Changing a minibinder against a bacterial DinB-like protein

The target is a DinB-like domain-containing protein from bacteria.

Target sequence: MVRNGFLVSTVMAAMFYLASPAVAQVPSFQDSQVTDIETMKDKFIGLAQAFNESQYDWRPMEGVRSVRDVLGLIIAECHVFPTAWGHEAPAGAASGFGAELQRAGALQRSEIISELDSAFDHLIGVVRGMDNTERMADSNYFGRPMTITANIVVSMGDMHEHLGQLIAYARTNEVVPPWSR

Starting minibinder: GMTREEVLEEIAKLQKILAVKNKKFIRVSEKFEKKEAEAEELDQATKEVLDLVKQIKELKEMLQ

Predicted structure:
Amino acid sequence: MVRNGFLVSTVMAAMFYLASPAVAQVPSFQDSQVTDIETMKDKFIGLAQAFNESQYDWRPMEGVRSVRDVLGLIIAECHVFPTAWGHEAPAGAASGFGAELQRAGALQRSEIISELDSAFDHLIGVVRGMDNTERMADSNYFGRPMTITANIVVSMGDMHEHLGQLIAYARTNEVVPPWSR
Amino acid sequence: GMTREEVLEEIAKLQKILAVKNKKFIRVSEKFEKKEAEAEELDQATKEVLDLVKQIKELKEMLQ
């Protein structure tokens, strides 16, 4: 029936146009980074939940970070990296990088999972709130001068390296990452 | 005070020292990961970097 074919075509075309994302719009630097960091947050929390309590102390060899050490590092980096971008750490963070690493590296599994959530929300909020003018300012990455824009890229690159490390730890222990199930 | 040229020379001097402090920070960070350095040692290495960053920033503001 022509009436039925027309209705189906019209609905499909309308749904296609209404469902289309803003494909002509390229997300800002802030939006693209926030999306990437949200994905990284979900992966770190998913992995933190996938390891059991005893596995948190596993390390591949002496002198290398354990599961707990890697997750504590990520919490600390979420708090400390933004300070180089001009944004204070949350009140619960220790006042120095070493002190914060020591604090976060001593957390229990349930505390790590909770603090990962809030630490990433802090990081995401800082990145989302920075406009292009703010990001053009000078900063340093532990003594390496660069713009805040470059510092964000280097900092997120470091966190992604540790995500890769933790994924390898999971596979070594026959822990399946939740996004692979 | 300082001439513009003297400020630029001091900045260049401090930037060289900062590169040395960056290398120290990396080494102390590696020791901390291995449980061979304490949190206080890492905090001191970090502070030495941040103090130089502050000094360089103050000198650059004199060029404004």

Nothing here was measured: every structure and every effect on binding is a computer prediction.

Round 1. What does L42T do to the starting design, our first template? Prediction: a large loss of affinity. L42, on the binder's second helix, rests against the target's F97 and G98. With threonine there, the model cannot place the binder with confidence. Threonine is shorter than leucine and carries a hydroxyl, so it is probably a poor partner for the greasy ring of F97.

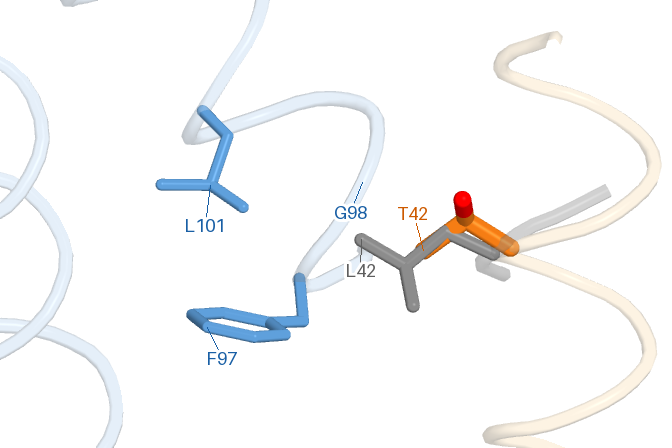
L42T, with the variant laid onto the earlier pose near target F97, G98 and L101; in close-ups the old side chain is gray, the new one orange and the target's residues blue. Only one of the repeated predictions is pictured each time, with dashes for its possible hydrogen bonds; the text follows the consensus of the predictions, so the two can differ.

Round 2. How does V49K, further along the same helix, fare? Prediction: the calculation strongly disfavors it. The binder's V49 makes a nonpolar contact with target F142, and lysine exchanges this for a hydrogen bond to that residue's backbone. Binder K35 also ceases to sit near the like charge of target R59. Both changes sound useful, but they apparently cannot pay for putting a charge where valine lay against an aromatic residue.

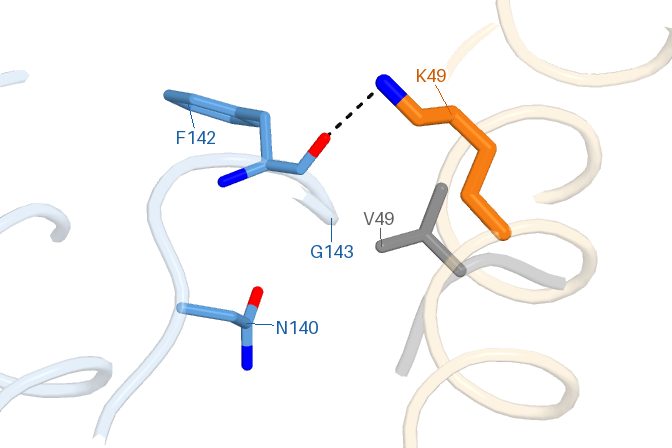
V49K beside target N140, F142 and G143.

Round 3. What happens with F25Y, on the binder's first helix? Prediction: affinity falls sharply. F25 touches the target phenylalanines F97 and F142, while tyrosine reaches only F142. The sole chemical difference is a hydroxyl, which lengthens the side chain and is costly to bury without a partner. That extra bulk and polarity may matter more than the missing contact itself.

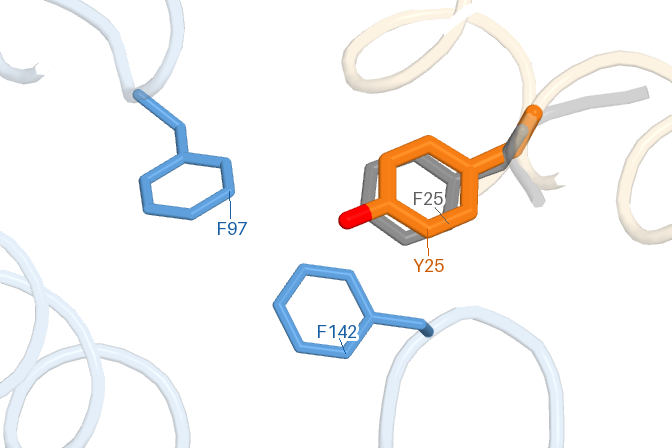
F25Y with target F97 and F142.

Round 4. What is the effect of D43E on the second helix? Prediction: the binder becomes much less likely to bind, by the model. Its D43 nestles against target G96 and G98 and hydrogen bonds to the backbone of F97, G98 and A99, where a target helix begins. Backbone NH groups at the start of a helix are natural partners for a carboxylate. Glutamate keeps the charge but gives no reliable pose, which suggests that one extra carbon spoils the geometry.

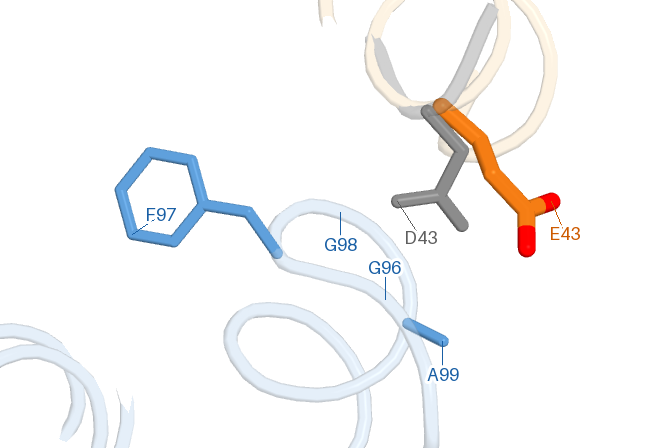
D43E, with the variant superimposed on the earlier pose at target G96, F97, G98 and A99.

Round 5. Does K60E, near the end of the second helix, make a difference? Prediction: a large loss. The binder's K60 only grazes target D138, and glutamate makes no lasting contact with the target. Elsewhere, binder N22 stops resting on target G143. So light a touch hardly explains so big a drop, although repulsion between the new glutamate and D138 could contribute.

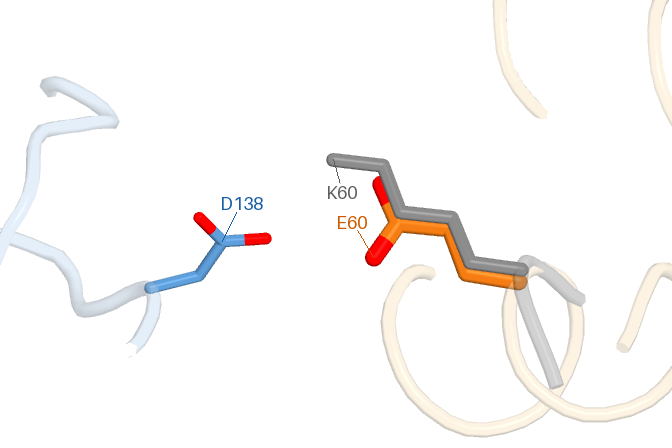
K60E and target D138.

Round 6. How does the complex respond to F32L? Prediction: the mutation greatly destabilizes it. F32, late in the binder's first helix, leans on target L101. Leucine is also hydrophobic, yet the model finds no convincing placement for this variant. The contact presumably depends on the reach or the broad, flat face of the ring.

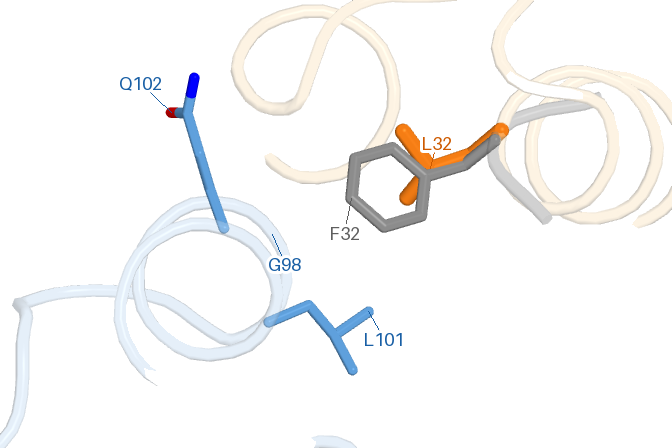
F32L near target G98, L101 and Q102.

Round 7. What about A39N, early in the second helix? Prediction: it is heavily disfavored. The binder's A39 fits against target G98 and Q102, and with asparagine the docking becomes uncertain. Glycine has no side chain, so it lets a partner come very close. A likely reading is that this close approach leaves too little room for asparagine.

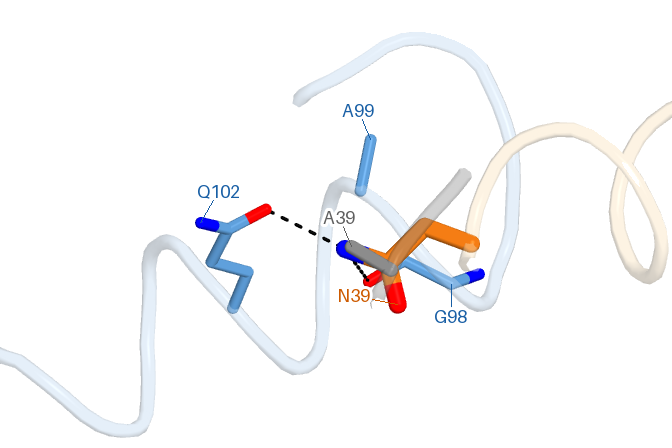
A39N facing target G98, A99 and Q102.

Round 8. What follows from E33R, toward the end of the first helix? Prediction: a steep fall in affinity. The binder's E33 lies against R65, in a target loop, and forms a salt bridge with it. The arginine variant has no trustworthy pose. The simplest inference is electrostatic: an attractive pair has been replaced by two positive charges.

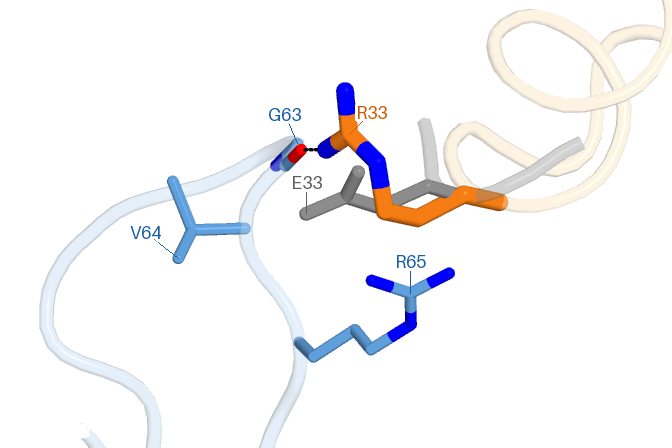
E33R by target G63, V64 and R65.

Round 9. What does F25L do on the first helix? Prediction: a gain in affinity, and this design becomes the template. Where F25 touched target F97 and F142, leucine touches F142 and G143, and the binder shifts its pose. Binder N22 trades its hydrogen bond to the F142 backbone for one to N140, while binder I26 meets G143 and binder V49 meets N140. Binder L18 leaves G143, and E33 no longer nestles against target R65. The smaller nonpolar side chain seems to permit a better overall seating, though no single new contact can take the credit.

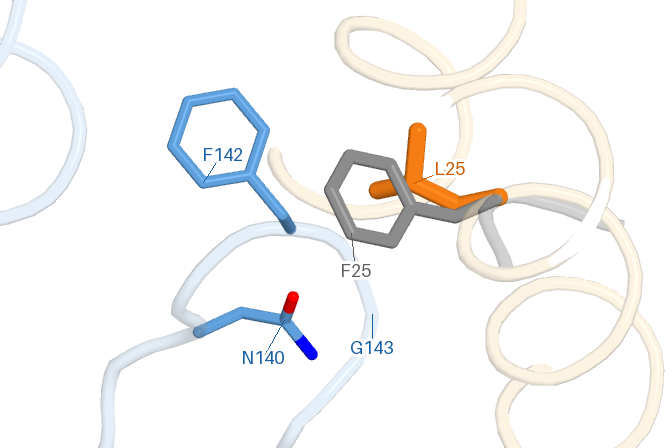
F25L, with the old binder laid onto the new pose beside target N140, F142 and G143.

Round 10. On this template, how does V53D fare? Prediction: the variant is far less likely to bind. V53, on the binder's second helix, brushes the target strand at D138, S139 and N140. Aspartate keeps only a faint touch on N140, and binder L50 loses its contact with target A84. Placing an acid near D138 is a plausible cause, as it was in round 5, and aspartate is also a poor helix former.

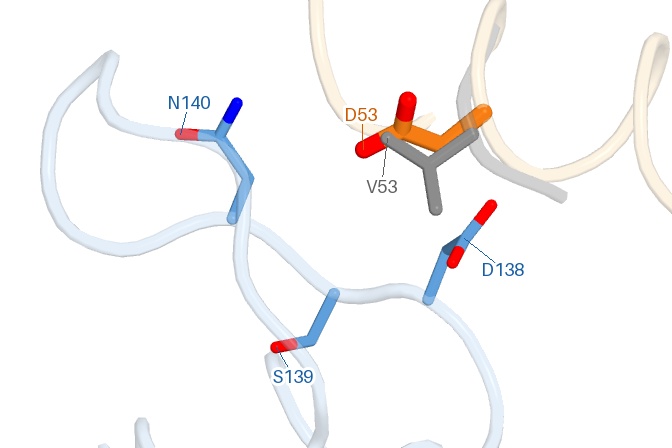
V53D along target D138, S139 and N140.

Round 11. What comes of A39P? Prediction: essentially no change, so the template stays. In the current pose, the binder's A39 contacts target G98, and proline contacts both G98 and Q102. Proline often disrupts helices, but it can be accommodated in a first turn, which is where this position lies. Its compact ring may fit a space that asparagine could not.

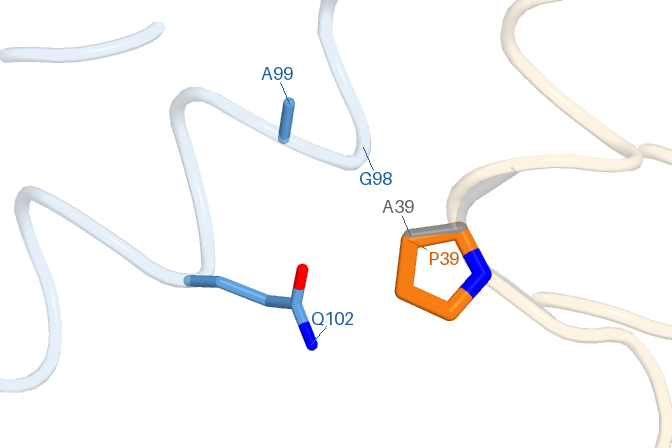
A39P next to target G98, A99 and Q102.

Round 12. Does L25I, a swap between isomers, matter? Prediction: affinity falls. The binder's L25 rests on target F142 and G143, whereas isoleucine keeps only F142. Binder V53 settles against target S139, but this evidently does not compensate. Since the two side chains are equal in size and similarly greasy, the result points to shape, and perhaps to the lost contact with G143.

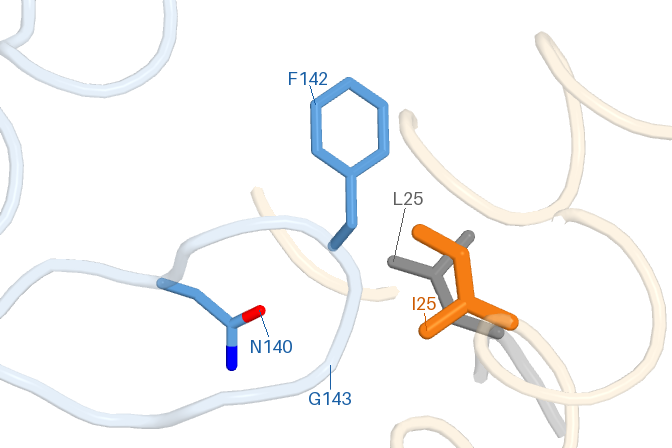
L25I with target N140, F142 and G143.

Round 13. What is the outcome of A39L? Prediction: the calculation disfavors it by a wide margin. Leucine on the binder touches target Q102 as well as G98, which alanine already touched. Proline made the same contacts at no apparent cost, so contacts alone do not explain the result. Taken with asparagine, it suggests that longer side chains crowd this spot whether they are polar or not.

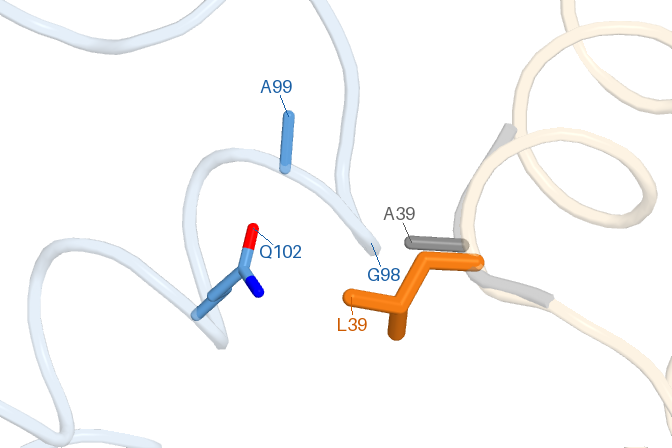
A39L opposite target G98, A99 and Q102.

Round 14. How does L50F, midway along the second helix, compare with the template? Prediction: about level, and the mutation is not kept. The binder's L50 sits on A84 in a target helix. Phenylalanine preserves that contact and extends to target N140. There appears to be room for a larger hydrophobic group here, but little reward for supplying one.

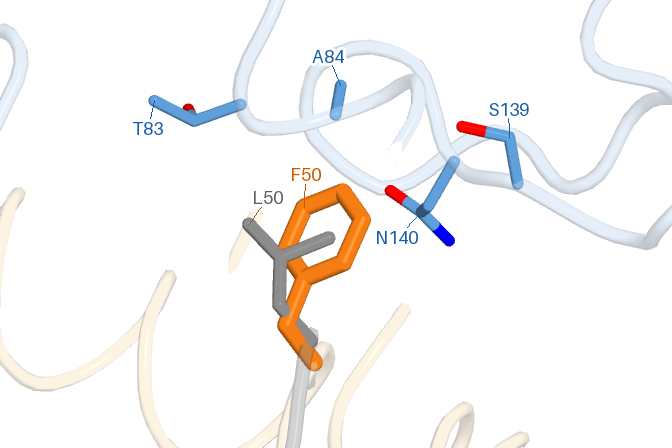
L50F among target T83, A84, S139 and N140.

Round 15. What does L25V do? Prediction: affinity holds roughly steady, and the template keeps its leucine. Valine on the binder touches target F142 and G143, just as leucine does. It branches next to the backbone like isoleucine, so branching alone cannot account for round 12. Of the five residues seen at this position, the two that fare best are the two that contact G143, which hints that a snug fit to this loop counts for more than size.

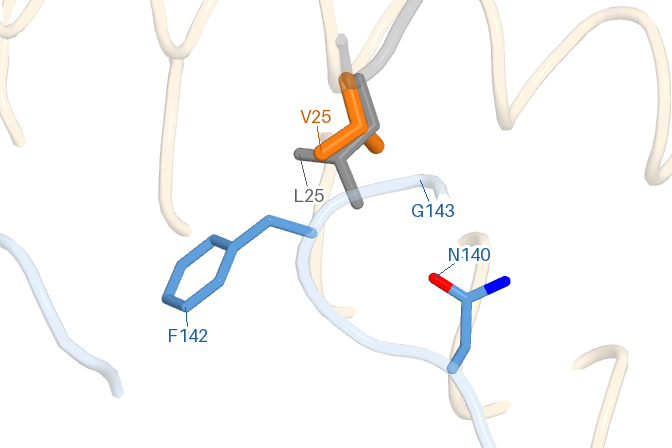
L25V by target N140, F142 and G143.

Round 16. What is the effect of K57R, on the second helix? Prediction: the mutation stabilizes the complex, and it joins the template. The binder's K57 scarcely reaches target A137. Arginine lies against A137 and hydrogen bonds to the backbone of D138. Nearby, binder V53 now sits firmly on target D138 and S139, and binder K60 rests on D138. The charge is unchanged, so the benefit probably comes from arginine's longer reach and its flat, hydrogen-bonding tip, which may draw this part of the helix onto the target.

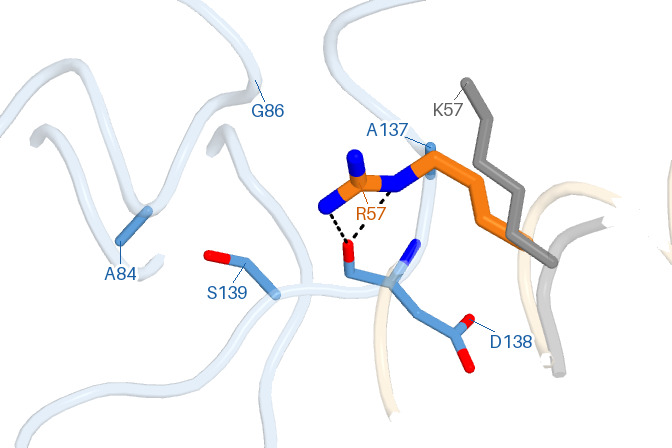
K57R with target A84, G86, A137, D138 and S139.

Round 17. And K60R, about a helical turn further on? Prediction: no appreciable difference, so lysine stays. In the current template, the binder's K60 lies against target D138 and forms a salt bridge with it, and arginine does the same. With glutamate disfavored here in round 5, the position seems to need a positive charge without much preference for which residue provides it.

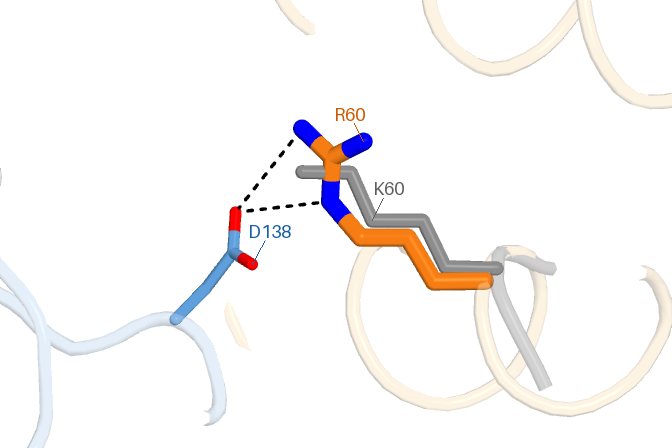
K60R beside target D138.

The best design overall carries F25L+K57R. The calculation favors it by a large margin over the starting minibinder and models its interface with confidence.

Final sequence: GMTREEVLEEIAKLQKILAVKNKKLIRVSEKFEKKEAEAEELDQATKEVLDLVKQIRELKEMLQ

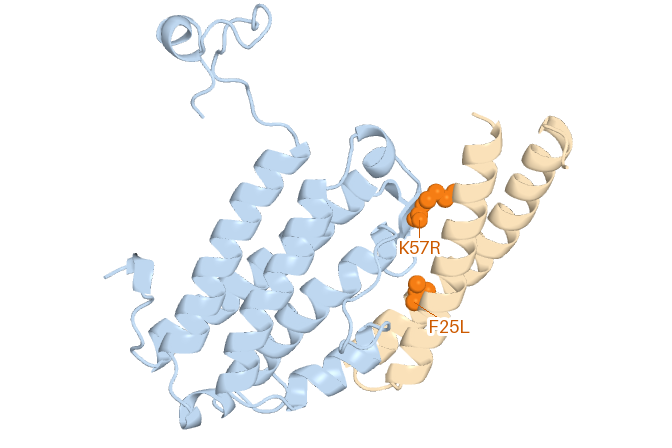
The whole final complex, with the target pale blue, the binder pale orange and the side chains that differ from the start shown as orange spheres.

So what does this target want from a binder? Around the target's G96 to Q102, the predictions favor a precise fit: aspartate at binder position 43 to engage the backbone, compact alanine or proline at 39, and phenylalanine at 32 against L101. They disfavor glutamate at 43, asparagine or leucine at 39, and leucine at 32. Leucine is also preferred to threonine at binder position 42, although that was tested only in the starting pose.

At the target's F142 and G143, the predictions favor leucine or valine at binder position 25 over isoleucine or an aromatic ring, with the binder's N22 and I26 making supporting contacts. Along the second helix, they favor valine over a charged residue at 49 and 53, and accept leucine or phenylalanine at 50.

Finally, the predictions favor charges that complement the target: glutamate at binder position 33 for R65, arginine at 57 to reach the D138 backbone, and lysine or arginine at 60 to pair with D138. The charges to avoid, by the model, are a positive one facing R65 and a negative one near D138.